Biochemist: The target is an aminotransferase from Frankia, possibly just one domain of it.

Target sequence: MARAVYDVVIRGGAECRPPTGGFYVYPDFEPLRETLAGKSVVGGESLQRHLLDNCGIAVLAGVHFGDAARALRFRTATSILYGATRAEQQAALDAPDPLAVGHVRAALDAIEAGFAELAGP

Starting minibinder: HIIRRKFIAPGWKIDVEVDEKEAEFLIKHGESKYKLLMRKSLFNNMSLPFLRLFLTEIIGKPIPEIKEIN

Backbone model:
Amino acid sequence: MARAVYDVVIRGGAECRPPTGGFYVYPDFEPLRETLAGKSVVGGESLQRHLLDNCGIAVLAGVHFGDAARALRFRTATSILYGATRAEQQAALDAPDPLAVGHVRAALDAIEAGFAELAGP
Amino acid sequence: HIIRRKFIAPGWKIDVEVDEKEAEFLIKHGESKYKLLMRKSLFNNMSLPFLRLFLTEIIGKPIPEIKEIN
């Protein structure tokens, strides 16, 4: 799960350390600073707000982990892929391979589309 | 129109304000504070065990069993 999210954030243009565990990634969108400034995203809190409002993605801004307010870093949890309903969440938790579950793959695609929007005009 | 919900676990306080579109979490653990935003629909569909899982992952600290209080 974490490797799948890592691959998505890298394709979206972020820098990120590869995950060693399966729980979260901590991407840095500094490479897109000028593009994001054009969207009024200038730091972790505005990035957090933008991702929720326009992409539906809940993240935790890097300032909560000691980053400066201007840092374009956030932590994401891999459980964001598990589903929007209790039934979907339970199905993903019970699956032998969550990445083979249709709504999990759809969530990955949606998250990738959200990060691609960050790179666009 | 804001609905306030509170959750606790040993050493943790979790205050949530829910409006028409989003849930805003203020999470306290010792000296640490976290502000998290989530769509209302996702928050309303989370069980307490799944909320615990999500918060544990995104904060990166173990969280004991979570209970809602009034």
């Amino acid at each position: 799960m974490a490797r799948a999210v890592y691959d998505v954030v890298i394709r979206g243009g972020a820098e990120c350390r590869p995950p060693t565990g399966g729980f979260y990634v901590y991407p840095d969108f500094e490479p897109l600073r000028e593009t994001l400034a054009g969207k009024s995203v200038v730091g972790g809190e505005s990035l957090q707000r933008h991702l929720l409002d326009n992409c539906g993605i809940a993240v935790l801004a890097g300032v909560h982990f000691g980053d400066a307010a201007r840092a374009l870093r956030f932590r994401t949890a891999t459980s964001i892929l598990y589903g929007a309903t209790r039934a979907e969440q339970q199905a993903a938790l019970d699956a032998p391979d969550p990445l083979a579950v249709g709504h999990v793959r759809a969530a990955l695609d949606a998250i990738e589309a959200g990060f691609a929007e960050l790179a666009g005009p | 129109h804001i609905i306030r919900r509170k959750f606790i676990a040993p050493g943790w306080k979790i205050d949530v304000e829910v409006d028409e579109k989003e849930a805003e979490f203020l999470i306290k653990h010792g000296e640490s504070k976290y502000k998290l935003l989530m769509r209302k629909s996702l928050f309303n569909n989370m069980s307490l065990p799944f909320l615990r899982l999500f918060l544990t992952e995104i904060i990166g600290k173990p969280i004991p069993e979570i209970k809602e209080i009034n």

Structural biologist: All the structures and binding effects we discuss are predicted by computation, not measured.

Biochemist: What do Glu22Gln and Phe50Gln do to the starting binder?

Structural biologist: They are expected to hurt badly, leaving no reliable bound arrangement. Glu22 forms a salt bridge with target Arg49, and Phe50 lies against target Ser79, Tyr82 and Gln89. Glutamine offers neither a charge nor a ring, and either loss could matter.

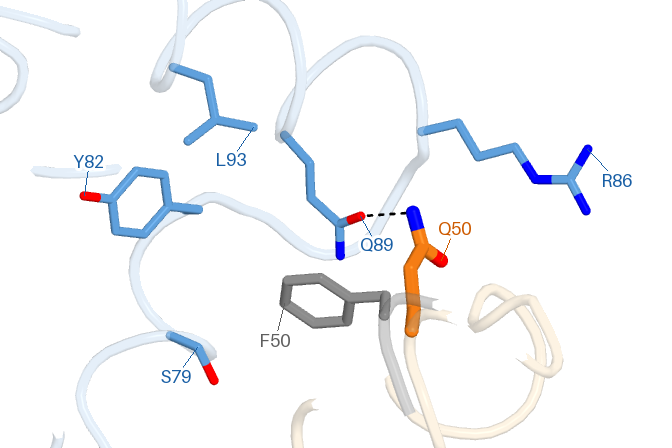
Phe50Gln near target Ser79, Tyr82 and Gln89, with the old side chain gray, the new one orange and target residues blue. Throughout, dashed lines are the polar contacts of just the one model drawn; the text goes by what most predictions agree on, which may be fewer bonds.

Biochemist: And Asn45His with Glu57Asn?

Structural biologist: Predicted binding hardly changes, so the starting design remains our reference. His45 preserves a hydrogen bond to the backbone of target Ala84. The shorter Asn57 still reaches target Phe23 but gives up glutamate's hydrogen bonds to Thr78 and Ser79, surprisingly without a net penalty.

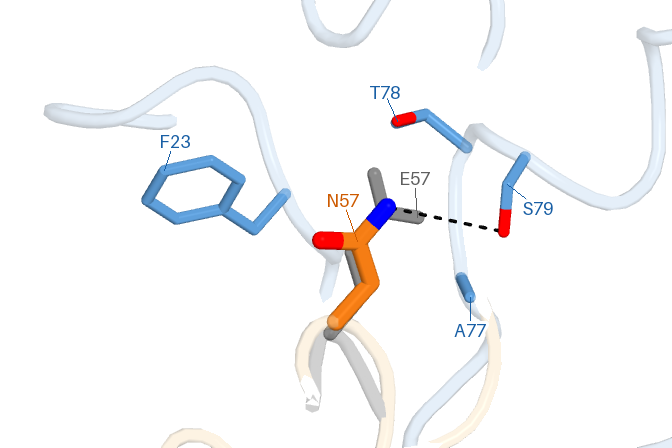
Glu57Asn beside target Phe23, Ala77, Thr78 and Ser79.

Biochemist: How about Lys35Ile and Leu36Ala?

Structural biologist: The modelled interface deteriorates sharply, and the binder's placement becomes uncertain. Both sit in its fourth strand, where the Lys35 backbone hydrogen-bonds to target Gln48 and His64. Leu36 only grazes the target, so shrinking it may instead remove support for the strand.

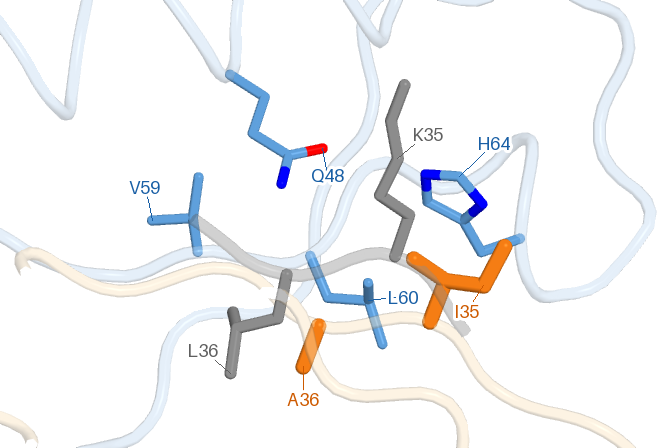
Lys35Ile and Leu36Ala with target Gln48, Val59, Leu60 and His64.

Biochemist: What about Leu36Ile with Leu37Tyr?

Structural biologist: This candidate is predicted to bind worse, with no dependable docking. Leu37 normally meets target Leu52, a natural hydrophobic pairing. Tyrosine may be too bulky there, or isoleucine's branching may fit position 36 poorly.

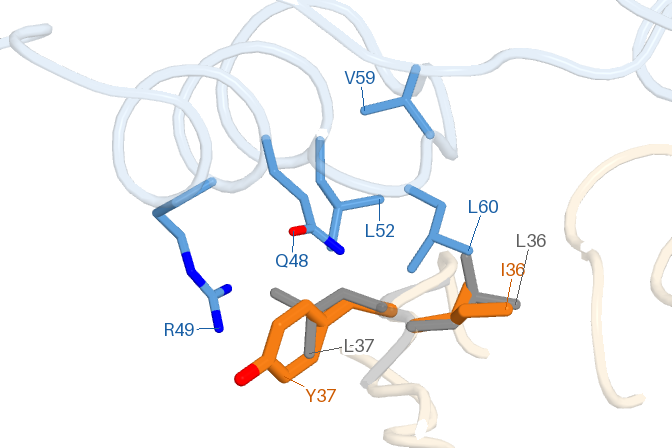
Leu37Tyr and Leu36Ile near target Gln48, Arg49, Leu52 and Leu60.

Biochemist: Suppose we take Glu22Asn and Lys35Arg.

Structural biologist: The modelled interface holds about level, and the reference stays. Arg35 retains the backbone bonds to target Gln48 and His64. Asn22 loses the salt bridge to target Arg49 but also escapes repulsion from Asp53. That bridge seems dispensable, which casts suspicion on Phe50Gln in the first candidate.

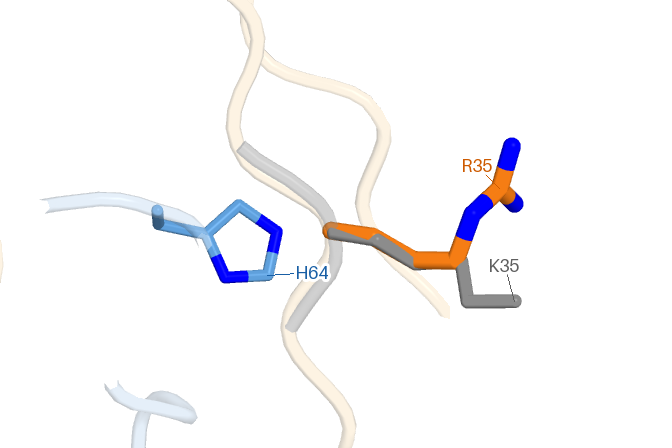
Lys35Arg beside target His64.

Biochemist: What happens with Leu53Tyr and Glu57Gln?

Structural biologist: They are expected to help, and this candidate becomes the reference. Both lie on the binder's second helix. Tyr53 keeps leucine's contacts with target Ser79 and Tyr82 and extends to Leu93. Gln57 still hydrogen-bonds to target Ser79 and now engages the Thr78 side chain instead of its backbone. A larger ring and an amide that both donates and accepts hydrogen bonds plausibly suit this partly polar surface, though their contributions can't be separated.

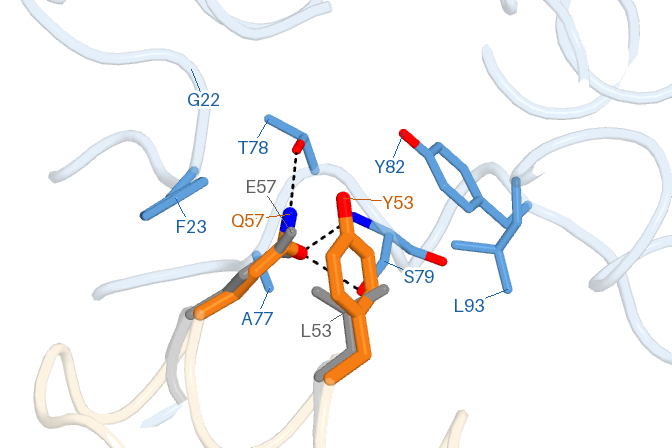
Glu57Gln and Leu53Tyr with target Phe23, Thr78, Ser79, Tyr82 and Leu93.

Biochemist: On that background, what of Leu36Phe and Leu37Ile?

Structural biologist: The modelled interface deteriorates, so both leucines stay. Phe36 touches target Leu60 as leucine does, while Ile37 keeps target Leu52 and trades Gln48 for Arg49. Such modest shifts don't explain the result well.

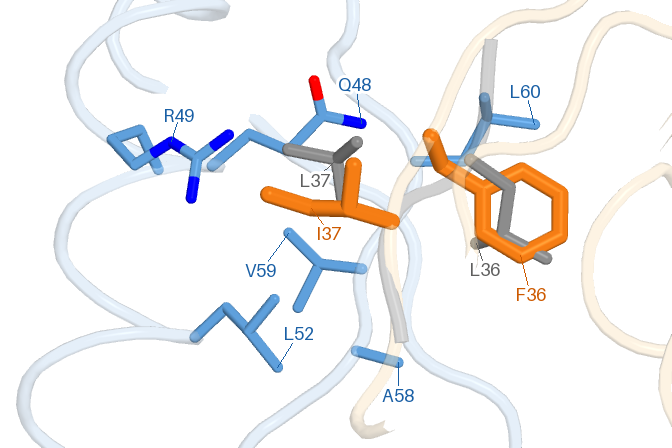
Leu37Ile and Leu36Phe near target Gln48, Arg49, Leu52 and Leu60.

Biochemist: And Lys33Trp together with Lys35His?

Structural biologist: The binder is predicted to bind better, and both substitutions enter the reference. The strand keeps its backbone bonds to target Gln48 and His64, while Trp33 adds side-chain contact with His64 and binder Leu37 reaches target Arg49. The tryptophan's broad ring may help seat the strand, but His35 could contribute too.

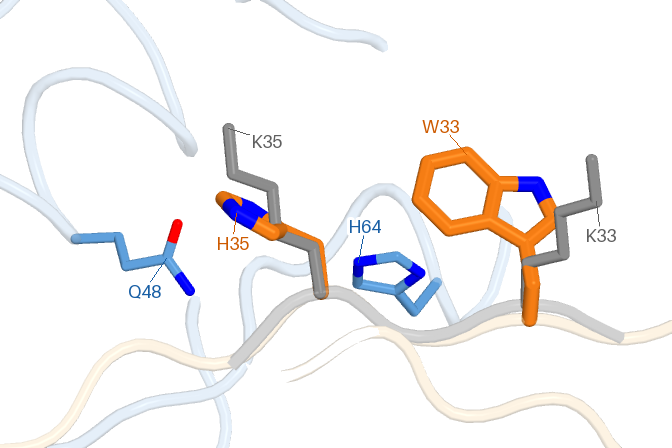
Lys35His and Lys33Trp beside target Gln48 and His64.

Biochemist: How do Glu24Arg and Leu42Trp fare?

Structural biologist: The modelled interface improves, and both are carried forward. In the binder's first helix, Leu42 only brushes the target, whereas Trp42 rests on target Ile80 and hydrogen-bonds to the Gly83 backbone, as binder Phe54 loses touch with Ile80. Tryptophan combines a hydrophobic face with a hydrogen-bond donor, making it the likelier contributor. Arg24 merely skims target Arg49.

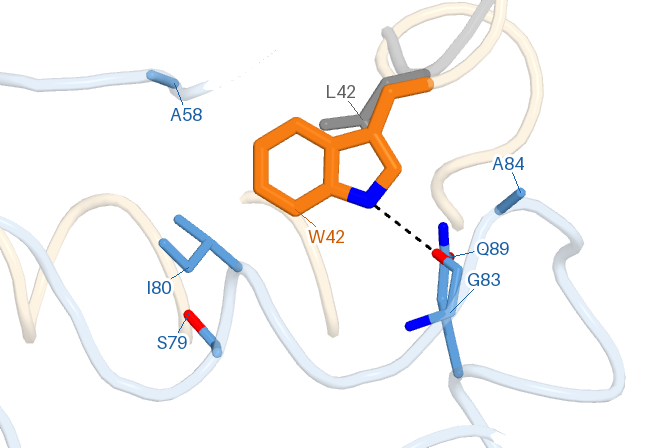
Leu42Trp among target Ile80, Gly83, Ala84 and Gln89.

Biochemist: What do Ser32Asp and Pro49Ala bring?

Structural biologist: No appreciable change is predicted, and neither is kept. These binder positions make no lasting contact with the target before or after, which probably explains their tolerance.

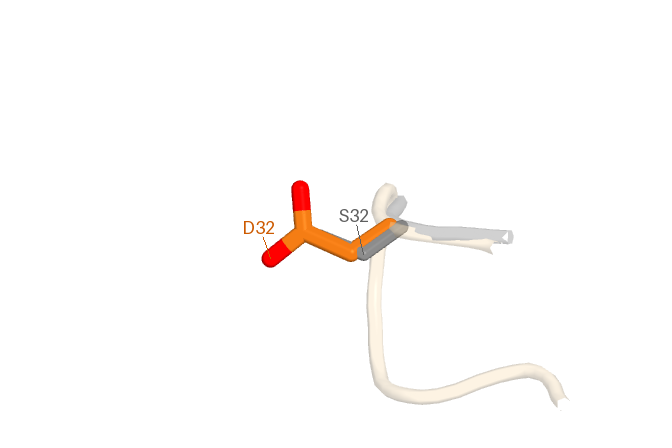
Ser32Asp, with no target residue close enough to be drawn.

Biochemist: Then Asn45Glu and Phe50Glu?

Structural biologist: They are expected to hurt severely, and no trustworthy complex emerges. In the reference, Asn45 bonds to the backbone of target Ala84, and Phe50 covers target Ser79, Tyr82, Gln89 and Leu93. Glutamate would put a charge against that ring and leucine, which is probably costly, and it lacks asparagine's donor group.

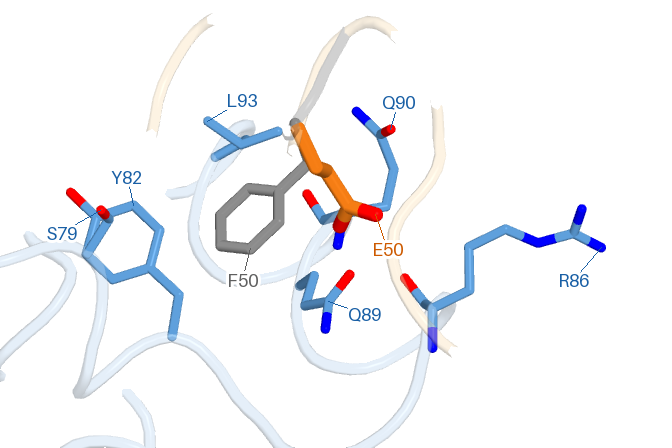
Phe50Glu, laid onto the earlier design's pose, near target Ser79, Tyr82, Gln89 and Leu93.

Biochemist: What about Ser41Phe with Phe50Leu?

Structural biologist: This one is predicted to bind far worse, without a credible position on the target. Leucine is hydrophobic but lacks the broad face Phe50 presents to target Tyr82 and Leu93. Ser41 only just reaches target Ala84, and a ring there might also crowd the site.

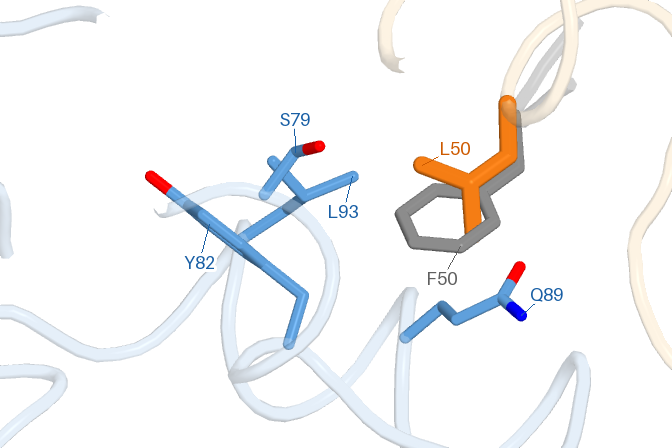
Phe50Leu beside target Ser79, Tyr82, Gln89 and Leu93.

Biochemist: How does Asn45Asp with Gly60Glu compare?

Structural biologist: The modelled interface deteriorates greatly. Glu60 gains a salt bridge to target Arg75 and a hydrogen bond to Tyr24, but Asp45 loses the bond to the target's Ala84 backbone, and binder Gln57 lets go of target Thr78. Aspartate can't donate as asparagine does, and replacing glycine may strain the binder's loop. A new salt bridge guarantees nothing.

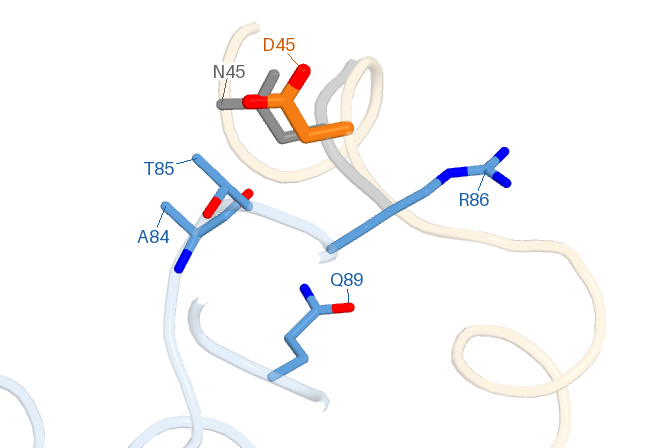
Asn45Asp near target Ala84, Thr85 and Arg86.

Biochemist: And going back with Trp42Leu and Tyr53Leu?

Structural biologist: That is expected to hurt. Leu42 gives up target Ile80 and the bond to Gly83, while Leu53 retains target Ser79 but misses Tyr82 and Leu93. Binder Phe54 returns to Ile80, apparently without compensating. This supports the two aromatics as a pair, without saying which matters more.

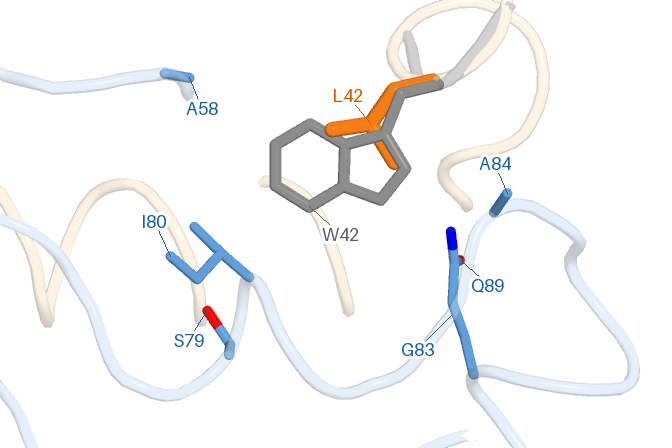
Trp42Leu with target Ile80, Gly83, Ala84 and Gln89.

Biochemist: What comes of Phe50Met and Gln57Lys?

Structural biologist: Much worse binding is predicted, and the bound geometry is unclear. Flexible methionine may be a poor stand-in for the ring against target Tyr82. Lysine brings a positive charge where glutamine bonds to target Thr78 and Ser79, and it cannot accept hydrogen bonds. Either could be responsible.

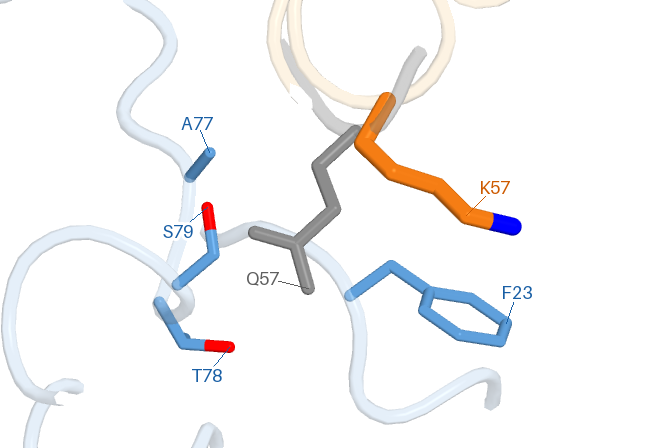
Gln57Lys beside target Phe23, Ala77, Thr78 and Ser79.

Biochemist: Consider His35Leu and Leu36Phe.

Structural biologist: The modelled interface deteriorates markedly. Phe36 makes fuller contact with target Ala58, Val59 and Leu60, yet Leu35 loses the backbone bond to target Gln48, and binder Glu22 and Leu37 slip away from target Leu52 and Arg49, respectively. Since a backbone bond is lost, I infer that the strand shifts, perhaps pushed by the new ring.

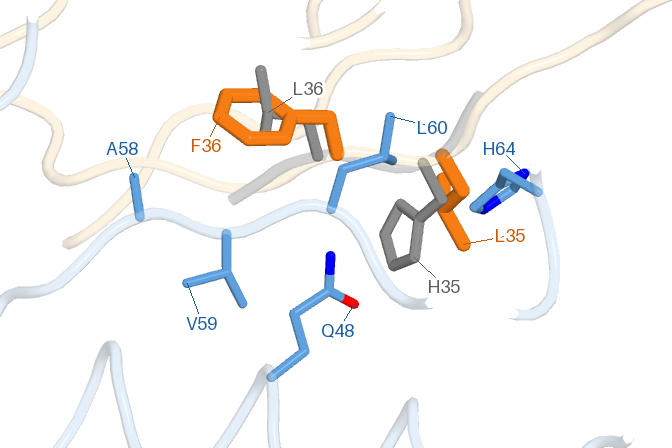
His35Leu and Leu36Phe near target Gln48, Val59, Leu60 and His64.

Biochemist: What about Phe50Leu paired with Tyr53Ile?

Structural biologist: They are expected to hurt a great deal. Leu50 keeps target Tyr82 and Gln89 but loses Ser79 and Leu93, and Ile53 scarcely reaches the surface. Bonds from binder Trp33 to target His64 and from binder Gln57 to target Thr78 also vanish. The smaller side chains seem to underfill this patch, unsettling contacts farther away.

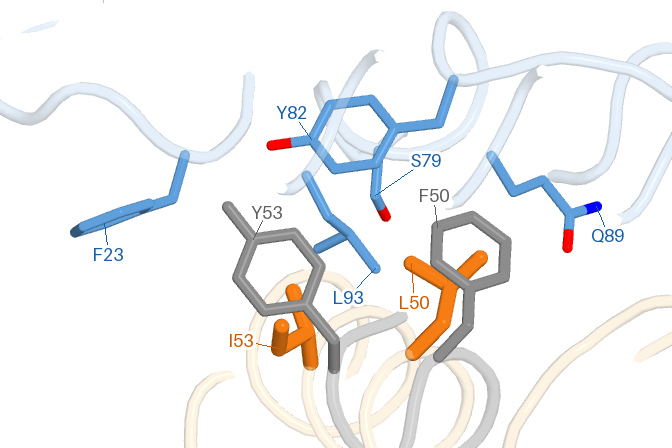
Phe50Leu and Tyr53Ile with target Ser79, Tyr82, Gln89 and Leu93.

Biochemist: And Leu37His with Ile59Ala?

Structural biologist: This candidate is predicted to bind far worse, and its contacts can't be read reliably. Histidine puts a polar ring where leucine nestles against target Gln48, Arg49 and Leu52. Ile59 bonds to target Arg75 through its backbone, which alanine also has, so any harm there is probably indirect.

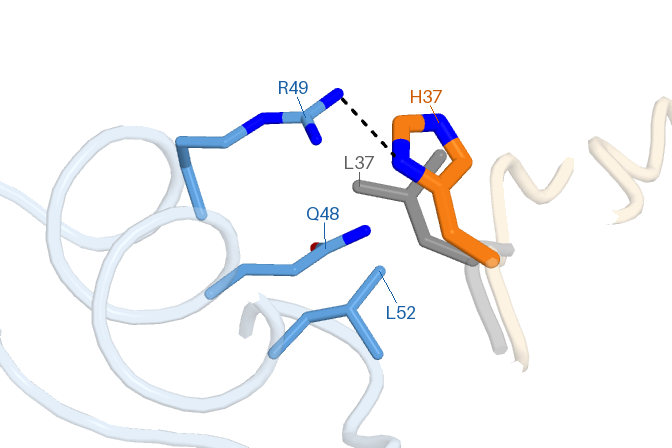
Leu37His beside target Gln48, Arg49 and Leu52.

Biochemist: How do Tyr34Ile and Leu37Phe turn out?

Structural biologist: The modelled interface deteriorates, and the reference stands. Ile34 preserves tyrosine's contacts with target Leu60 and His64, but Phe37 loses target Leu52. Backbone bonds from binder Trp33 and Ile58 to target His64 and Arg75, respectively, also disappear. Position 37 may need leucine's particular shape, though it never changes alone.

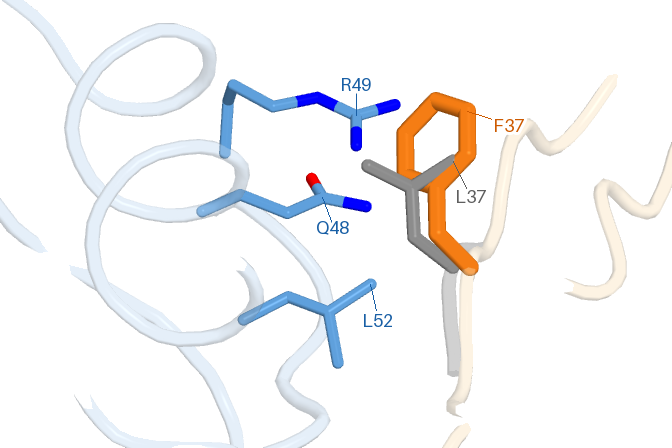
Leu37Phe near target Gln48, Arg49 and Leu52.

Biochemist: Which design comes out best overall?

Structural biologist: The one carrying Glu24Arg, Lys33Trp, Lys35His, Leu42Trp, Leu53Tyr and Glu57Gln. It is predicted to bind far better than the starting design, with a confidently modelled interface.

Final sequence: HIIRRKFIAPGWKIDVEVDEKEARFLIKHGESWYHLLMRKSWFNNMSLPFLRYFLTQIIGKPIPEIKEIN

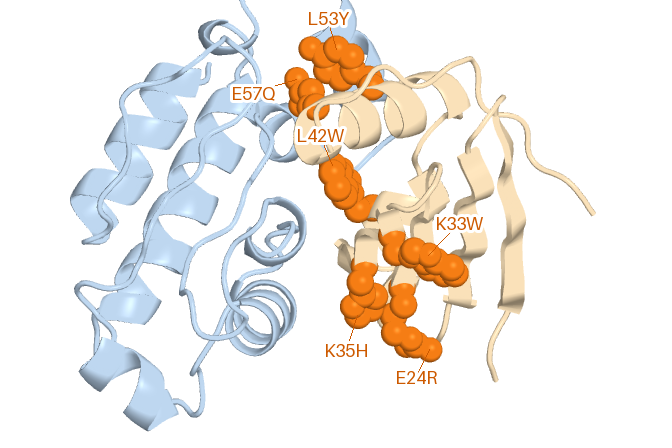
The whole final complex, with the target pale blue, the binder pale orange and side chains that differ from the start as orange spheres.

Biochemist: So what does this target want from a binder?

Structural biologist: The predictions favor aromatic side chains on the binder's helices: Phe50 and Tyr53 over target Ser79, Tyr82 and Leu93, and Trp42 at target Ile80 and Gly83. Around them, they favor binder Gln57 bonding to target Thr78 and Ser79, and an uncharged donor at binder position 45, asparagine or histidine, facing the target's Ala84 backbone. Binder Ile58 covers target Val59, Leu60 and Ala77, and it and Ile59 hold target Arg75 through their backbones.

Along the binder's strand, they favor intact backbone bonds to target Gln48 and His64, with Trp33, Tyr34, a polar or basic residue at 35, and leucines at 36 and 37, the latter against target Leu52.

The things to avoid are replacing the ring at binder position 50, putting an acid at 45 or an aliphatic residue at 35, and reshaping 36 or 37. Every such candidate is predicted to bind worse, but substitutions always come in pairs here, so each individual preference remains an inference.